Engineer: The target is the GntR regulatory protein (HTH) from Caldicellulosiruptor.

Target sequence: MLKLVISQMSNQPIYEQIKNQIKKQIIEGSLKAGDGLPSIRVLAKELNVSVITTKRAYEELEKEGFIVTVPARRTFVAGIDREKISTLGLQEIENDLKAIVQKAKILGVDLKKLLETIERLYKGEEGQR

Starting nanobody, numbered sequentially along the chain: QVQLQESGGGLVQAGGSLRLSCAASGRTFSRLNSGWFRQAPGKEREFVATISPSDGSTYYTDSVKGRFTISRDNAKNTVYLQMNSLKPDDTAVYYCAAYPDDDDDDDDSRGKMYWGQGTQVTVSS

Backbone model:
Amino acid sequence: MLKLVISQMSNQPIYEQIKNQIKKQIIEGSLKAGDGLPSIRVLAKELNVSVITTKRAYEELEKEGFIVTVPARRTFVAGIDREKISTLGLQEIENDLKAIVQKAKILGVDLKKLLETIERLYKGEEGQR
Amino acid sequence: QVQLQESGGGLVQAGGSLRLSCAASGRTFSRLNSGWFRQAPGKEREFVATISPSDGSTYYTDSVKGRFTISRDNAKNTVYLQMNSLKPDDTAVYYCAAYPDDDDDDDDSRGKMYWGQGTQVTVSS
Repeated sequence: MLKLVISQMSNQPIYEQIKNQIKKQIIEGSLKAGDGLPSIRVLAKELNVSVITTKRAYEELEKEGFIVTVPARRTFVAGIDREKISTLGLQEIENDLKAIVQKAKILGVDLKKLLETIERLYKGEEGQR
Repeated sequence: QVQLQESGGGLVQAGGSLRLSCAASGRTFSRLNSGWFRQAPGKEREFVATISPSDGSTYYTDSVKGRFTISRDNAKNTVYLQMNSLKPDDTAVYYCAAYPDDDDDDDDSRGKMYWGQGTQVTVSS
């Protein structure tokens, strides 16, 4: 079941929030290949955003291979290559880590402290019980 | 509200043909798009073909164009998939599907899909 939470206060544009949340649900498997997505009109109404916004999110997801649009009919979740997606996801994580490591060096955070912080964050959900 | 039952699957040699049928019941089937999806072993379900209830227009995934033909008999509430020139890569469970158009989508349907139970097609080399 598709569930989206949109923040007007986020740094991300709304279409990107929509795109990333749908992408995450497809990768996680909560949206399965062949599942139908709401029309861009229904989704726009549900989220109280413009149809242009939802249309852009769907267009970008299709360009990235996560959904398939049957012209004049409907949009479906695509079958994805999960092994390829896992590899690309690791590359994105590595790129983010490069930036974090550089910031840690600038601030004088040593490697041991950085590793302890990563371990704590990975094991907990931001201080979850 | 819509129930779908596939039939016609089986074992066939490469180059052969099969015709799948999907019998539908329910008050709204005449207004829904009909289609076929398939799921090959170890792969995710993929779209194959669809047909409009209103003008009969069709759309096919690239890998089946020219070999597969979808058709619909509204009087019998039945959708067919004629599969010619079958290849081992066509081996899959084939699912019948029905769904509203984007234009008919609303807050209640939210992109809902009606699915059949699937029929196995095996294409031997």

Analyst: However plausible they seem, the structures and binding effects discussed here are all computed, and none is measured.

Engineer: What does S57R do in the binder's CDR2?

Analyst: That design is predicted to bind far worse. Binder S57 hydrogen-bonds to target R73 through both its backbone and its side chain, whereas the arginine version has no reliable pose. A long, positive side chain probably crowds and repels the target's own arginine. The starting nanobody remains the parent sequence.

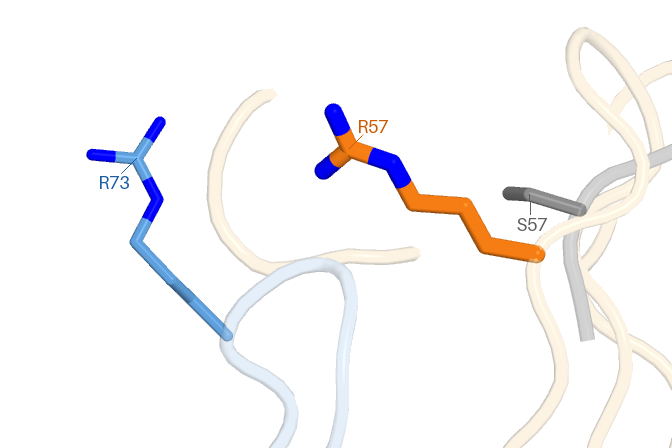
S57R beside target R73, with the old side chain in gray, the new one in orange and the target in blue. Each close-up shows one of several predicted models, with close polar atoms joined by dashes; the description keeps to bonds found in a majority of the models.

Engineer: How about D105W, in CDR3?

Analyst: It is predicted to bind much worse than the parent sequence. Binder D105 hydrogen-bonds to the backbone of target S39 and rests against S39 and V42. With tryptophan, the complex cannot be placed with confidence. The likely cost is trading a compact hydrogen-bond acceptor for a bulky ring, and D105 stays.

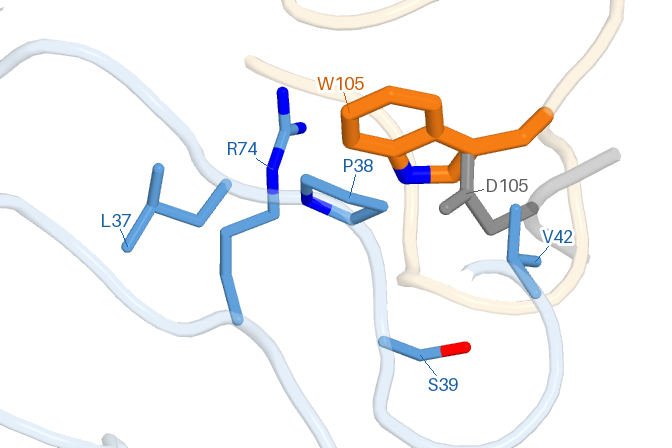
D105W with target L37, P38, S39, V42 and R74.

Engineer: And the neighbouring replacement, D106A?

Analyst: This too is predicted to bind far worse, and it is dropped. Binder D106 only grazes target V42, yet alanine leaves no dependable binding arrangement. So faint a contact doesn't explain the loss, though the aspartate might help maintain the loop's shape or charge.

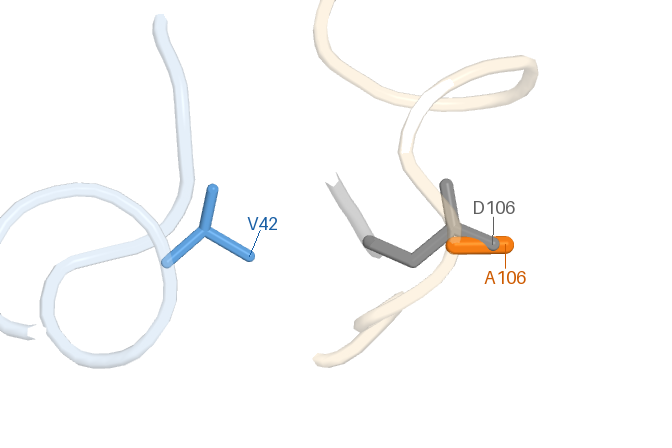
D106A with target V42.

Engineer: Further along CDR3, what happens with M113W?

Analyst: The tryptophan design is predicted to bind far worse, so the parent sequence stands. Binder M113 lies against target G36 and F76, and no convincing pose emerges after the replacement. A rigid double ring may not fit where a flexible chain lies so close to the target's backbone.

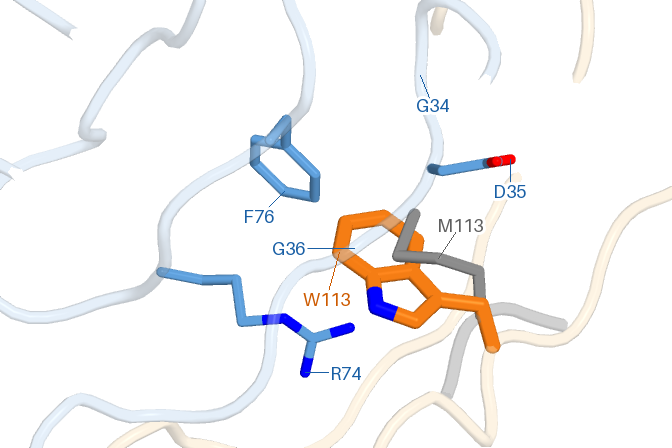
M113W laid onto the earlier design's pose, with target G34, D35, G36, R74 and F76.

Engineer: What about M113Q at the same position?

Analyst: With glutamine, the nanobody is predicted to bind better. Q113 keeps methionine's contact with target F76, hydrogen-bonds to the backbone of G34 and G36, and both touches and hydrogen-bonds to R74. Glutamine is about as slender as methionine, but its amide can pair with the polar groups of this target loop, which plausibly explains the gain.

Elsewhere, binder R45 trades simple contact with target A33 for a hydrogen bond to its backbone. Binder P100 settles against target R74, and binder D102 bonds to the backbone of target S39. M113Q enters the parent sequence.

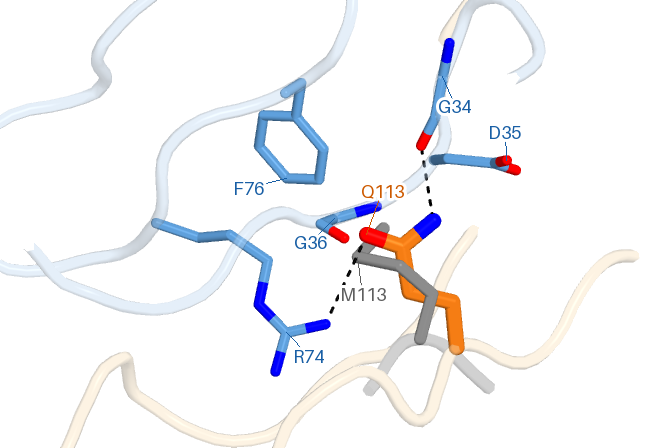
M113Q with target G34, D35, G36, R74 and F76.

Engineer: Back in CDR2, how does S52G fare?

Analyst: Predicted binding is about the same. Serine and glycine each just brush target R73, so there seems little to lose here. Binder D55 gains a salt bridge to R73, but this brings no clear overall benefit, and the parent sequence keeps S52.

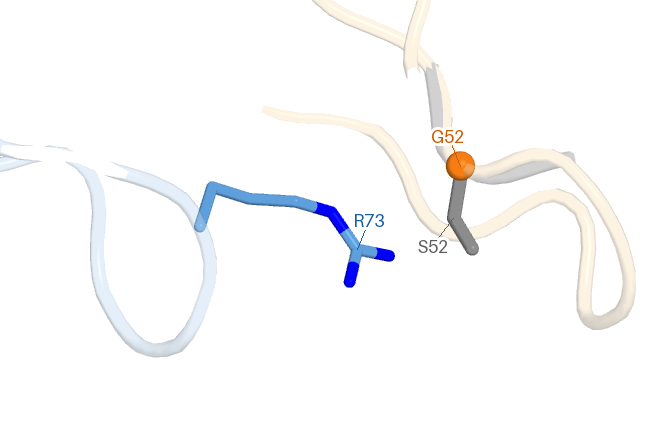
S52G with target R73.

Engineer: What comes of Y59P, also in CDR2?

Analyst: It is predicted to bind far worse and is set aside. The ring of binder Y59 covers target V70 and P71, a small nonpolar patch, while the proline design has no trustworthy pose. Proline removes that broad surface and also restricts the backbone, so either lost packing or a distorted local fold could be responsible.

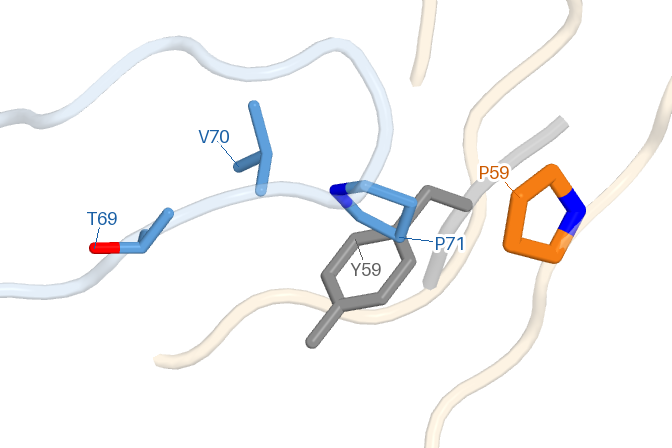
Y59P with target T69, V70 and P71.

Engineer: And P100A, in CDR3?

Analyst: Alanine there is predicted to bind much worse. Binder P100 sits against target R74 and hydrogen-bonds to it through the backbone. Alanine could in principle make the same bond, but its design finds no well-defined position on the target. Proline's rigidity probably holds the backbone in a suitable orientation, and P100 is retained.

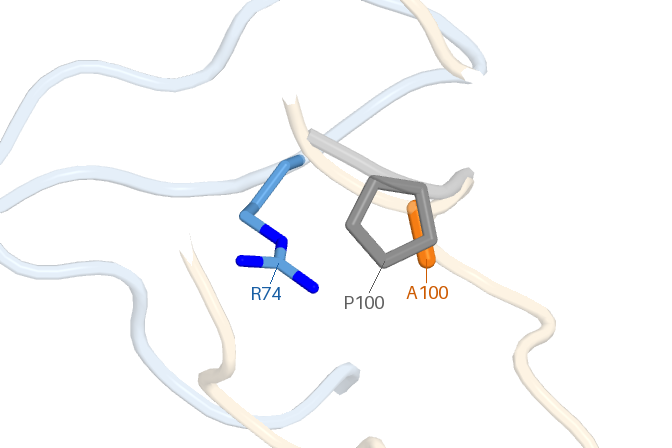
P100A with target R74.

Engineer: How does R110Y, in the same loop, compare with the parent sequence?

Analyst: This design is predicted to bind better. Binder R110 touches target V42 and forms a salt bridge with E46. Tyrosine instead lies along target G36, L37 and P38, and its backbone hydrogen-bonds to R74. Fitting a flat ring against that loop appears to be worth more than the charge pair it replaces.

The surrounding contacts change as well. Target R74 gains a salt bridge with binder D102 and a hydrogen bond with the backbone of binder S109, but loses its packing with P100. D102 gives up its bond to target S39, and binder D107 comes near the like-charged target E46. R110Y is carried forward.

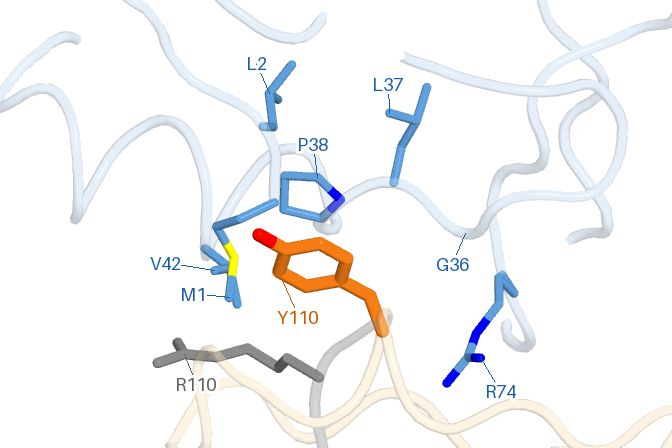
R110Y with target M1, L2, G36, L37, P38, V42 and R74.

Engineer: What does G111L do next door?

Analyst: The leucine design is predicted to bind better and becomes the parent sequence. Binder G111 has no persistent target contact in the preceding design, whereas leucine reaches target M1, pairing two hydrophobic side chains. Binder T50 also meets target V70, and binder D107 gains contact with V42 and a salt bridge to K45, while binder Q113 loses its packing against R74. The benefit may come from the new nonpolar contact, a less flexible loop, or both.

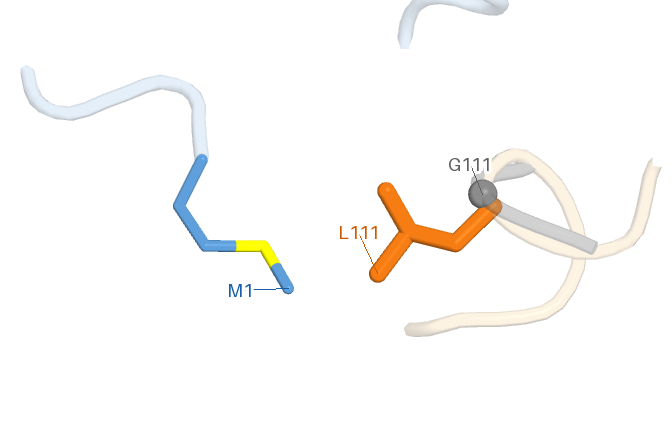
G111L with target M1.

Engineer: Over in CDR1, what is the effect of N33D?

Analyst: It is predicted to bind far worse. Binder N33 hydrogen-bonds to target R73, while aspartate turns to R74, touching it and forming a salt bridge, and the nanobody shifts on the target. Binder F37 and R45 gain contacts with target A33, and F47 makes a backbone hydrogen bond with A78. However, F47 leaves target V70, binder E44 loses its bond to the I80 backbone, and binder S52 loses its bond to R73. The new charge pair seems to come at the expense of the wider fit, so N33 stays.

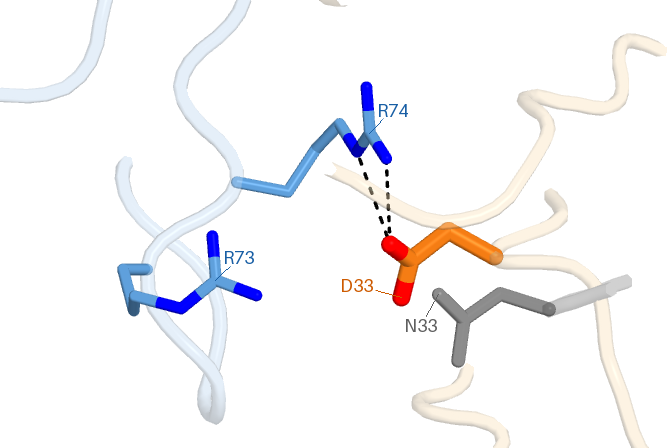
N33D with target R73 and R74.

Engineer: Returning to CDR3, what about Q113Y?

Analyst: Tyrosine is predicted to bind much worse than glutamine, which is kept. Binder Q113 hydrogen-bonds to target R74 and the backbone of G34 and G36 while leaning on F76. The tyrosine design yields no credible pose. Together with the tryptophan result, this suggests a site that admits slim, flexible chains and has little room for aromatic rings.

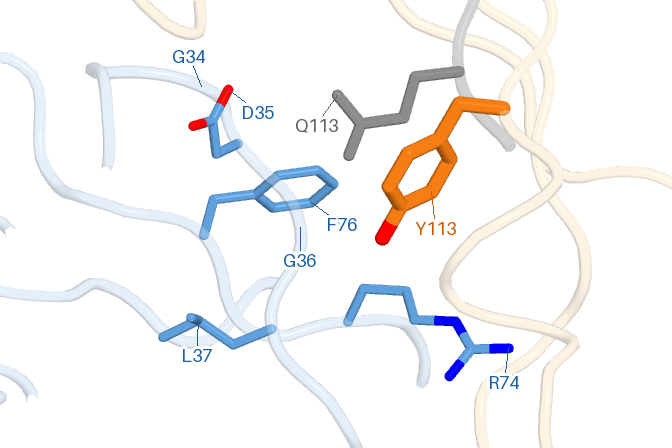
Q113Y with target G34, D35, G36, L37, R74 and F76.

Engineer: How does D107P turn out, in the middle of CDR3?

Analyst: It is predicted to bind about as well as the parent sequence, which stays unchanged. Binder D107 contacts target V42 and forms a salt bridge with K45, but also sits near the negative E46. Proline only skims V42 and E46. Losing an attraction and a repulsion together may roughly cancel out.

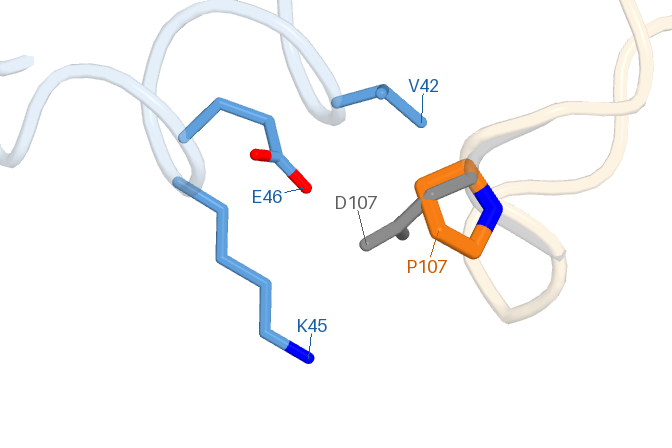
D107P with target V42, K45 and E46.

Engineer: And the CDR1 replacement T28G?

Analyst: Expected binding hardly changes. Neither threonine nor glycine makes a lasting contact with the target, which is consistent with a position outside the interface. The replacement is not adopted.

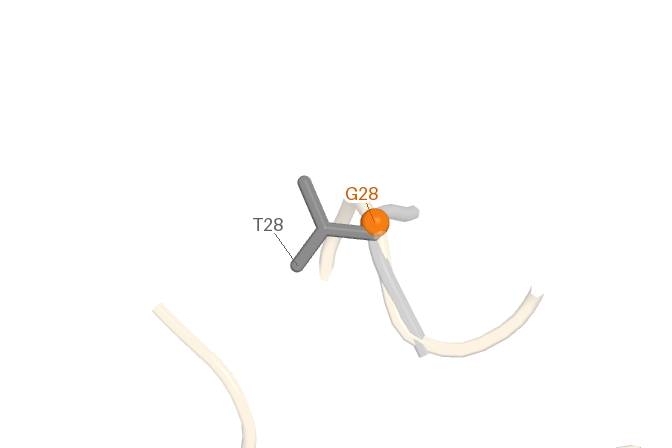
T28G, with no target residue close enough to be drawn.

Engineer: What does D107E do in CDR3?

Analyst: That design is predicted to bind neither clearly better nor worse, and D107 remains. Glutamate preserves the contact with target V42 and the salt bridge to K45, and its longer chain also rests along K45. It is still close to E46, however, so the balance of attraction and repulsion at this helix probably changes little.

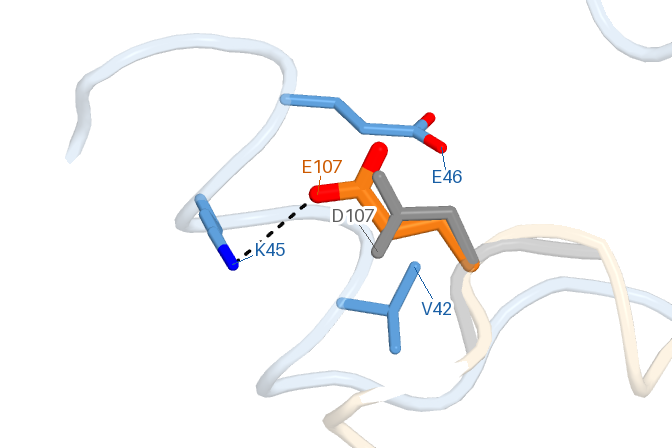
D107E with target V42, K45 and E46.

Engineer: What about Y99F, near the start of CDR3?

Analyst: Predicted binding is essentially level with the parent sequence. Both rings lie against target R74 and F76, suggesting that the aromatic surface does the work and the hydroxyl adds little. Y99 is kept.

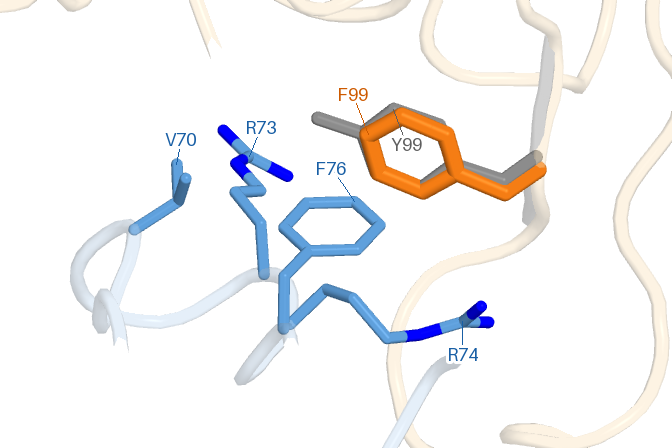
Y99F with target V70, R73, R74 and F76.

Engineer: Which design is best overall?

Analyst: The one carrying M113Q, R110Y and G111L. It is predicted to bind far better than the starting nanobody, and its interface is modelled with confidence.

Final sequence: QVQLQESGGGLVQAGGSLRLSCAASGRTFSRLNSGWFRQAPGKEREFVATISPSDGSTYYTDSVKGRFTISRDNAKNTVYLQMNSLKPDDTAVYYCAAYPDDDDDDDDSYLKQYWGQGTQVTVSS

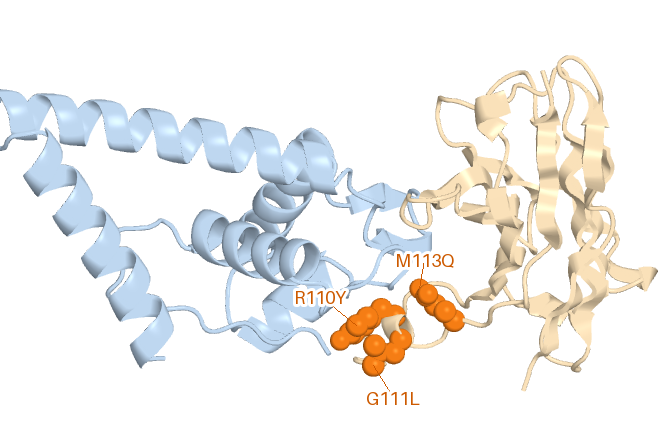
The whole final complex, with the target in pale blue, the binder in pale orange and the side chains that differ from the start as orange spheres.

Engineer: So what does this target want from a binder?

Analyst: The predictions favor a CDR3 that surrounds target R74 and covers the loop from G34 to P38. The binder holds R74 through the backbones of P100, S109, Y110 and K112, the charge of D102 and the amide of Q113. The preferred side chains are a slim, polar glutamine at 113, a tyrosine at 110 to lie along the target loop, and a hydrophobic leucine at 111 to reach target M1. Either tyrosine or phenylalanine serves at 99.

Around target R73, the modelled interface uses small polar or acidic binder residues: N33, S52, D55 and S57. Binder Y59 and F47 cover the nonpolar patch around target V70, while framework residues F37 and W115 meet G34, and E44 pairs with R82. Binder positions 28, 52 and 107 tolerate the replacements tried, without a predicted gain.

The predictions disfavor bulky rings at 113, tryptophan at 105, arginine at 57, proline at 59, and alanine in place of P100 or D106. They also disfavor aspartate at 33, where a new salt bridge comes with a shifted pose and lost contacts elsewhere.